Design review: a minibinder against a gammaproteobacterial YdhG-like protein

The binder covered a surface of strands and loops on a YdhG-like domain-containing protein from Gammaproteobacteria, where aromatic and methionine side chains lay among lysines and arginines. The structures and effects on binding described here are a prediction model's estimates, and none was measured.

Target sequence: MSANKNLPTPASVDDYIDSIPDARRREECRTLLEIFGRLTGHAPMMWGPGMIGFGAFHYRYPSGREGDFFATGFAPRKDALSIYLMAGFDGQEALLERLGPHRTGKSCLYIRRLDRVDRPALEALIAGAFAEIGRRPGGVRAATHVD

Starting binder, 94 residues: EEEEEISEEEEEQYIDILKDLLEMYVGPDDLESEFFKDKKVRKKLKKLIKKIKKKMKADGAENYTLYLFDVEGEEVAKILKEMFAEFKKEKKKQ

A model of the two together, with the target as the first chain:
């Protein structure tokens, strides 16, 4: 059995955000913490090097490979905020059209500035994707780090 | 068969996710947007994407982002970091 690479860590989410030089990006991350926390009901945790995740779900491939990953999350990047909607975007075309400036890529939503997108559309996308993950076998669990 | 071909739009989506992955391991000040636009780099990225998709098919995985981040992440990041270092050396010589 191969070990999957991205697990929750004990690193501080607050310290990670405080380390971001750009004040607008820090404010955006704080806003996203509130949004994701409210919509998911989970505490934020650091996952891998530089992702903020909420909840955890289990996956198993037909090959027998399995692992756990966050149910949803985000990360501040140089040119965008990465929003991770692990259920993907099938059936979400109308919400994406309402959202405003963005790019998508296989479960990732990239937005340049939080203040340039339609907040209700963003929240609906996050809530919808989270709910879809929750309907999978095993549902969504609280994330816990391993030492 | 037809799984060897990806559209330009799909290619951009895969590349955006590779950029996201690389940024986890290099600082934002070190990342150059020209790297992901360079024609030689893009040819190598296309081949890398095809290799990842082939591994996904072998596992029966369907979510590229999940597979990349949770299964192949460290190995792919090492490859991307090596390509990035080579790109910087070539750009410095000009």
């Amino acid at each position: 059995m191969s070990a999957n690479k991205n697990l929750p860590t004990p690193a501080s989410v607050d310290d990670y955000i405080d380390s971001i030089p750009d004040a607008r990006r820090r404010e955006e991350c704080r806003t996203l913490l509130e949004i994701f926390g409210r919509l998911t009901g989970h505490a934020p945790m650091m996952w891998g090097p530089g992702m903020i995740g909420f909840g955890a779900f289990h996956y198993r491939y037909p090959s027998g490979r399995e692992g756990d990953f966050f149910a949803t999350g985000f990360a501040p990047r140089k040119d965008a905020l990465s929003i991770y909607l692990m259920a993907g975007f099938d059936g979400q075309e109308a919400l994406l059209e309402r959202l405003g400036p963005h790019r998508t890529g296989k479960s990732c939503l990239y937005i340049r500035r939080l203040d340039r997108v339609d907040r209700p559309a963003l929240e609906a996308l996050i809530a919808g994707a989270f709910a879809e993950i929750g309907r999978r076998p095993g549902g969504v669990r609280a994330a816990t780090h391993v030492d | 068969e037809e799984e060897e071909e990806i559209s330009e739009e799909e290619e951009e989506q895969y590349i955006d996710i590779l950029k996201d992955l690389l940024e986890m391991y290099v600082g934002p000040d070190d990342l150059e947007s020209e790297f992901f636009k360079d024609k030689k780099v893009r040819k190598k990225l296309k081949k890398l994407i095809k290799k990842i998709k082939k591994k996904m098919k072998a596992d029966g995985a369907e979510n590229y982002t999940l597979y990349l981040f949770d299964v192949e992440g460290e190995e792919v990041a090492k490859i991307l970091k090596e390509m990035f270092a080579e790109f910087k050396k070539e750009k410095k010589k000009q």

The binder's first helix ran past target residues R103 to Y110 and reached R77 and K78. Its fourth helix lay against the target's F57, Y59, F69, Y84 and M86. Each mutant was made from the best design so far, called the template, and compared with it. All mutations were in the binder.

E12->M left predicted binding unchanged. Neither side chain at this first-helix position made lasting contact with the target, and the mutation was not kept.

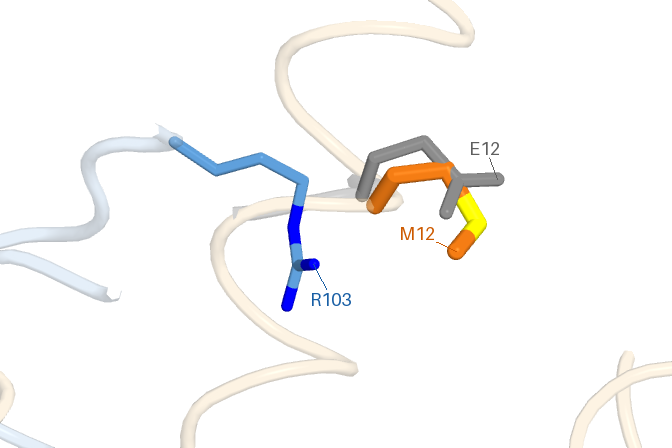
E12->M near target R103, with the old side chain in gray, the new one in orange and the target in blue. Here and below, any dashes link polar atoms that lie close in one sampled model; the text counts only contacts that most of the models share.

The mutant E23->Q + P28->G ranked level with the template. In the first helix, glutamine preserved the glutamate's packing on target R77 and its hydrogen bond to the K78 backbone, suggesting that a negative charge was dispensable. Glycine in the following loop gave up proline's contact with K78.

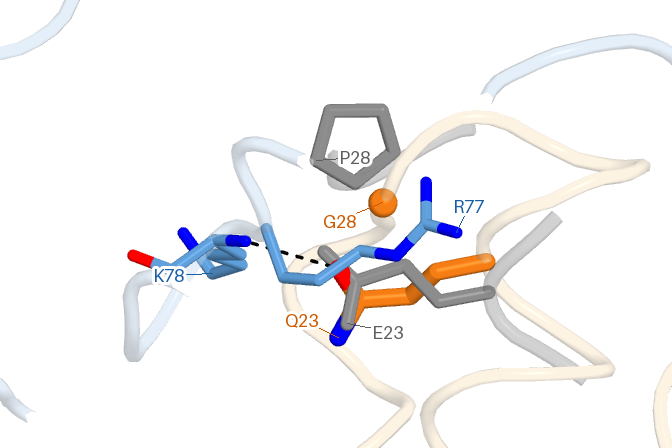
E23->Q + P28->G with target R77 and K78.

E23->W underperformed in silico. Tryptophan still rested against target R77 but lost both the packing and the backbone hydrogen bond at K78. An indole cannot accept a hydrogen bond as a carboxylate or amide does, which may explain the cost.

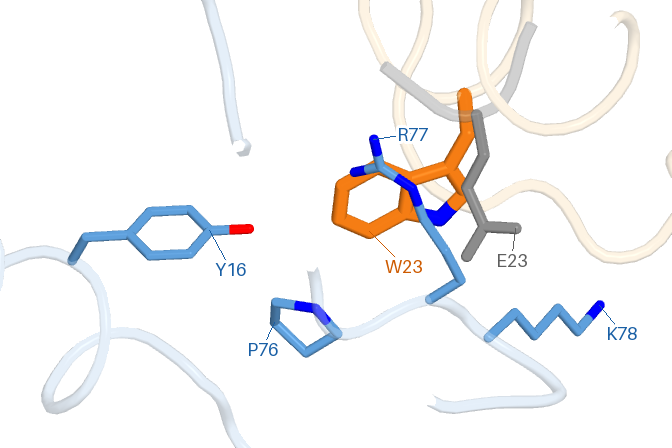
E23->W with target Y16, P76, R77 and K78.

With P28->I + D59->V, predicted binding stayed about the same. Isoleucine made no lasting target contact. In the third helix, valine lost the aspartate's salt bridge to target R65 and side-chain hydrogen bond to S63, but kept the backbone bond to S63 and packed against M1, Y61 and S63.

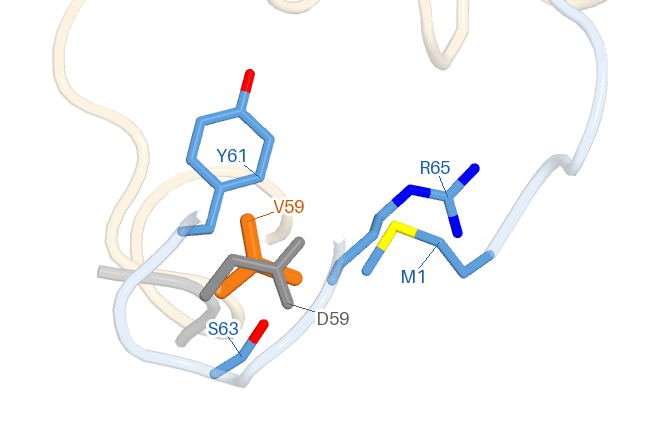
D59->V with target M1, Y61, S63 and R65.

M24->L ranked neither higher nor lower. Leucine, in the first helix, covered target P49 and M51 as methionine had, and also touched G50 and R77. Either hydrophobic side chain appeared adequate, and the template stayed as it was.

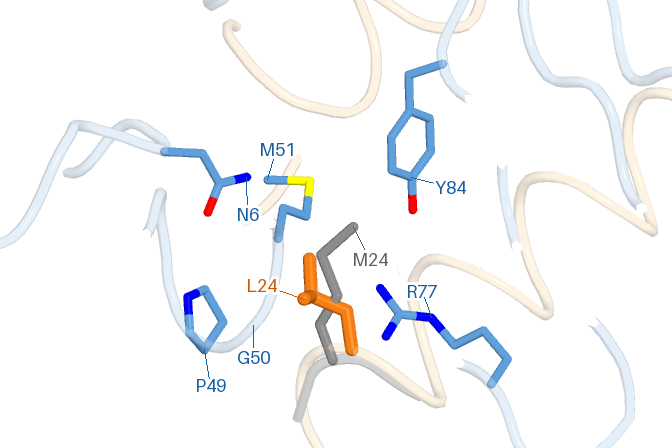
M24->L with target N6, P49, G50, M51, R77 and Y84.

E10->Q + Y14->P was predicted to destabilize the complex. Binder E10 had formed a salt bridge with target K106 and Y14 had packed against it, and neither replacement held on. Binder I17 also lost contact with G105 and K106. Proline may have distorted the first helix, although its effect was not separated from the glutamine's.

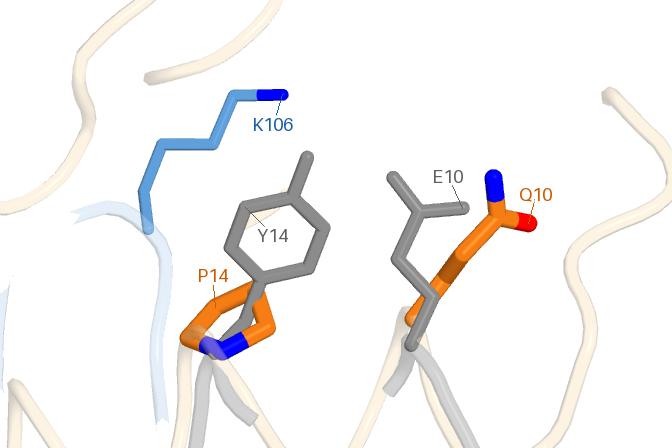
E10->Q + Y14->P with target K106.

D16->L + E72->L outperformed the template in silico and replaced it. In the first helix, leucine traded a salt bridge with target R103 for packing on that residue, while staying against Y110. An arginine's aliphatic stem and a tyrosine ring can make a good seat for leucine. New polar contacts also linked binder Q13, D30 and S33 to target T104, K78 and D79, respectively. Position 72, in the fourth helix, had no lasting target contact before or after, but neither mutation was tested alone, so the gain belonged to the pair.

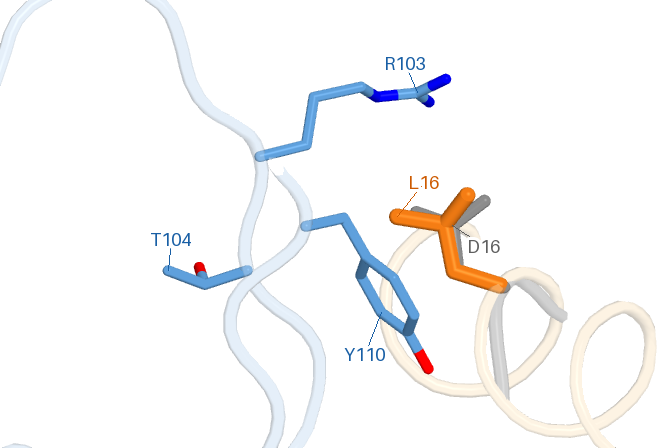
D16->L with target R103, T104 and Y110.

D70->N made no appreciable difference to predicted binding. Like aspartate, asparagine at this fourth-helix position hydrogen-bonded to target Y59 and packed on Y59 and F69. It added a bond to the D68 backbone without evident benefit.

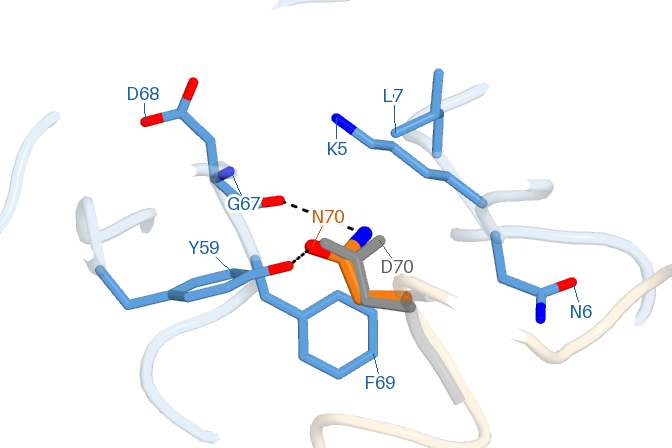
D70->N with target K5, N6, Y59, D68 and F69.

E23->R ranked far lower than the template. Arginine found a salt bridge with target D79 but, like tryptophan, lost the packing and backbone hydrogen bond at K78. It also put a positive charge beside target R77 and K78, and repulsion plausibly deepened the penalty.

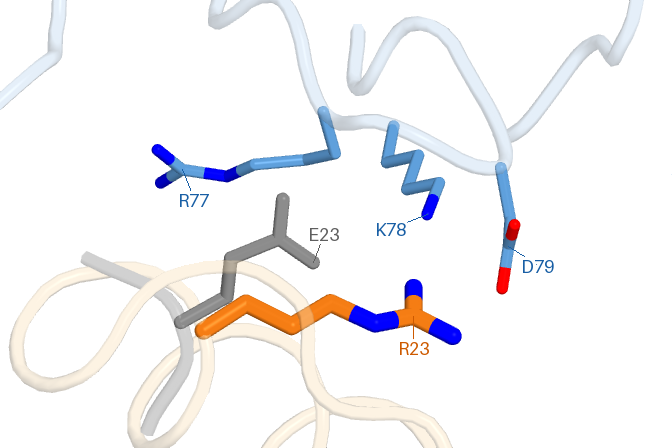
E23->R with target R77, K78 and D79.

For D70->Q, predicted binding was essentially unchanged. The longer amide exchanged the hydrogen bond to target Y59 for bonds to N6 and the D68 backbone, while still packing on Y59 and F69. The site seemed indifferent to which polar partners were used.

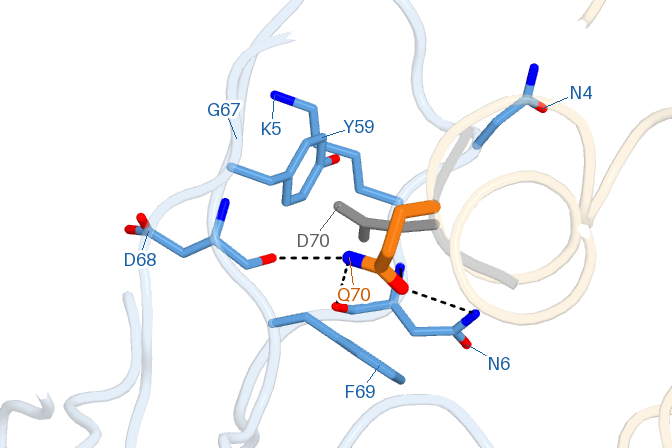
D70->Q with target N6, Y59, D68 and F69.

E23->D reduced predicted binding. Aspartate kept the charge but, being a methylene shorter, only grazed target R77 and K78 and missed the K78 backbone. Together with the tolerated glutamine, this suggested that reach and a hydrogen-bond acceptor mattered more than negative charge.

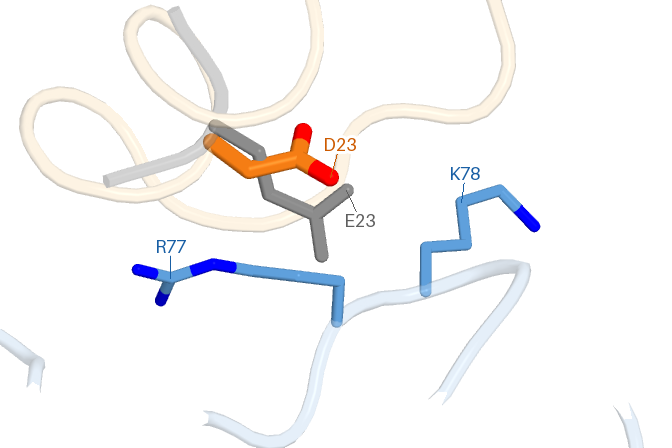
E23->D with target R77 and K78.

The mutant I17->T + F69->L performed on a par with the template in silico. In the first helix, threonine gave up isoleucine's packing on target G105 and K106 and hydrogen-bonded to Y110, while binder D20 lost its own bond to that tyrosine. In the fourth helix, leucine no longer reached target M51 but retained the packing on target F69 and Y84 and the backbone bond to N6.

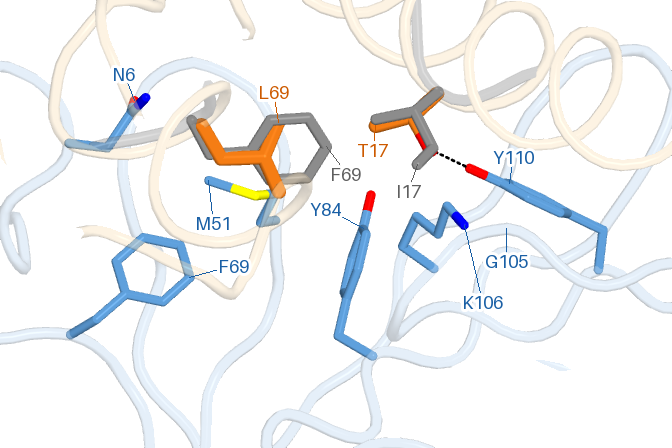
I17->T + F69->L with target N6, M51, F69, Y84, G105, K106 and Y110.

D29->A + D70->G also ranked alongside the template. Alanine in the loop after the first helix formed a backbone hydrogen bond to target K78, which aspartate had hardly contacted. Glycine lost the bond to target Y59 and most of the packing at position 70. That side chain probably contributed little, unless the loop mutation masked a loss.

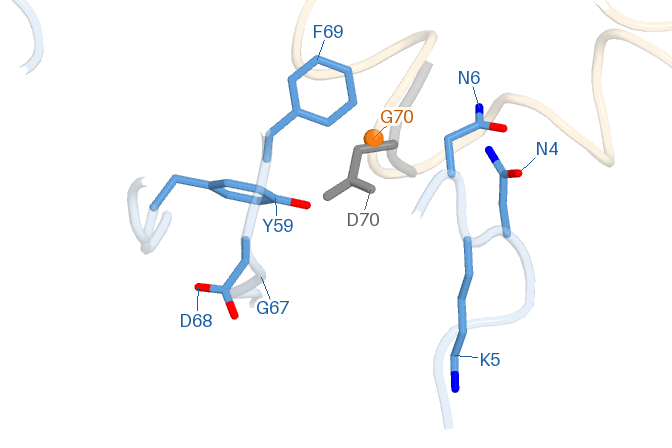
D70->G with target N4, Y59 and F69.

I17->Y was predicted to destabilize the complex. Tyrosine left target G105 and K106 and merely brushed Y110, and binder E10, Q13 and Y14 lost contacts along the same loop. Threonine had given up that packing too, but had gained a hydrogen bond. The ring gained little and may have been too bulky to sit there.

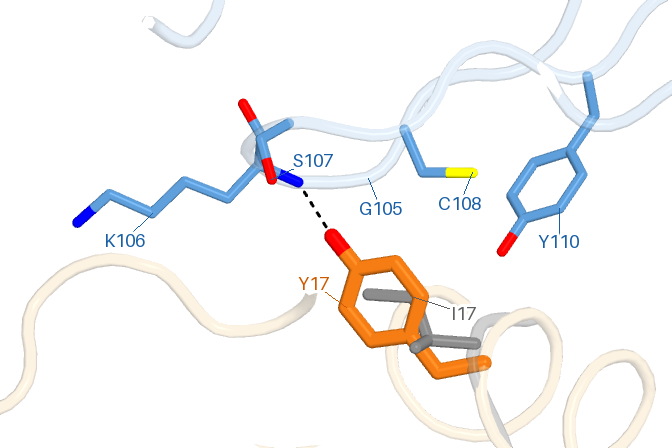
I17->Y with target G105, K106 and Y110.

I17->E improved predicted binding and became the template. Glutamate kept the packing on target G105 and K106, extended it to C108, and hydrogen-bonded to the backbone of K106, S107 and C108. Backbone NH groups in a loop can cradle a carboxylate, an opportunity that isoleucine could not use and the likely source of the gain. Nearby, binder T65 shifted from target C108 toward M86 and the S107 backbone.

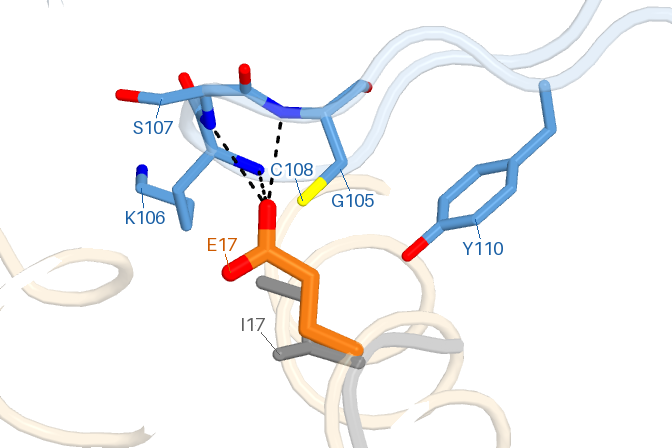
I17->E with target G105, K106, S107 and C108.

E17->L + A61->W underperformed by a wide margin in silico. Leucine packed on target G105, K106 and C108 but could make none of the glutamate's hydrogen bonds to the backbone. Tryptophan, in the loop before the fourth helix, rested on target Y61 as alanine had, while binder D59 lost its packing on R65. The missing hydrogen bonds were a likely cause, though the tryptophan may have shared in the damage.

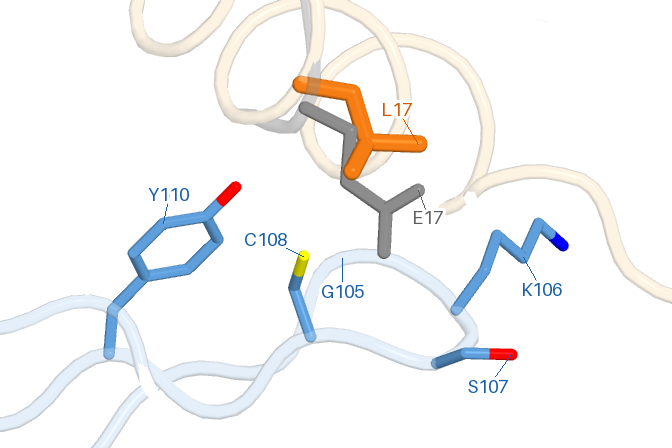
E17->L with target G105, K106, S107 and C108.

D59->A left predicted binding about where it was. Alanine shed the salt bridge to target R65, the side-chain bond to S63 and the surrounding packing, keeping only the backbone bond to S63. As with valine, the aspartate's side-chain contacts appeared expendable.

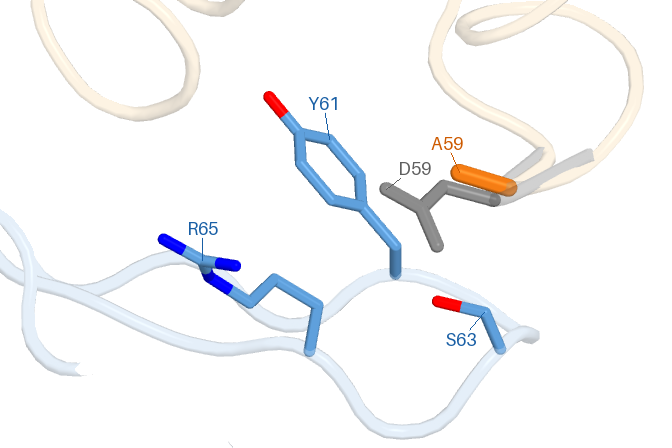
D59->A with target Y61, S63 and R65.

The best design carried D16->L + I17->E + E72->L. It ranked far higher than the starting binder, and its interface was predicted with confidence.

Final binder: EEEEEISEEEEEQYILELKDLLEMYVGPDDLESEFFKDKKVRKKLKKLIKKIKKKMKADGAENYTLYLFDVLGEEVAKILKEMFAEFKKEKKKQ

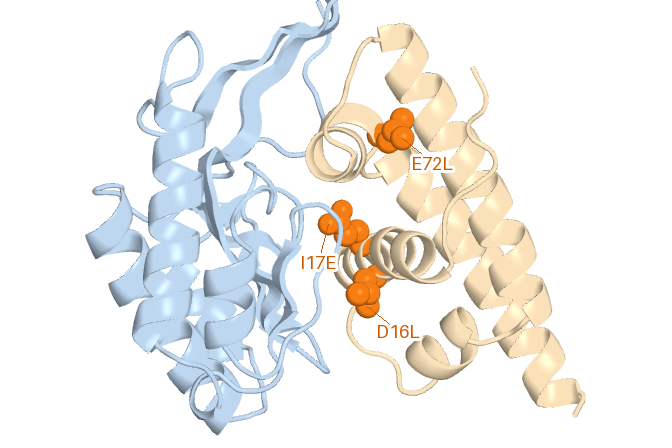
The final complex, with the target in pale blue, the binder in pale orange and the side chains that differ from the start as orange spheres.

Against this target, the predictions favored first-helix side chains able to hydrogen-bond to loop backbone. Binder position 17 did best with glutamate, facing target K106 to C108. Position 23 favored glutamate and tolerated glutamine, both long enough to reach the target's K78 backbone. Leucine at 16, against target R103 and Y110, was favored together with leucine at 72.

Binder D20, bonded to target R77, S82, Y84 and Y110, and binder L66, packed among target F57, Y59, F69 and M86, looked central in the model but were never mutated. Methionine or leucine served at binder position 24, and phenylalanine or, in a double mutant, leucine at 69. Positions 12, 28, 59 and 70 accepted the replacements tried.

The predictions disfavored a short, bulky or positive residue at binder position 23 and tyrosine at 17. They also argued against the pairs E17->L + A61->W and E10->Q + Y14->P, both of which removed contacts with the loop around target K106.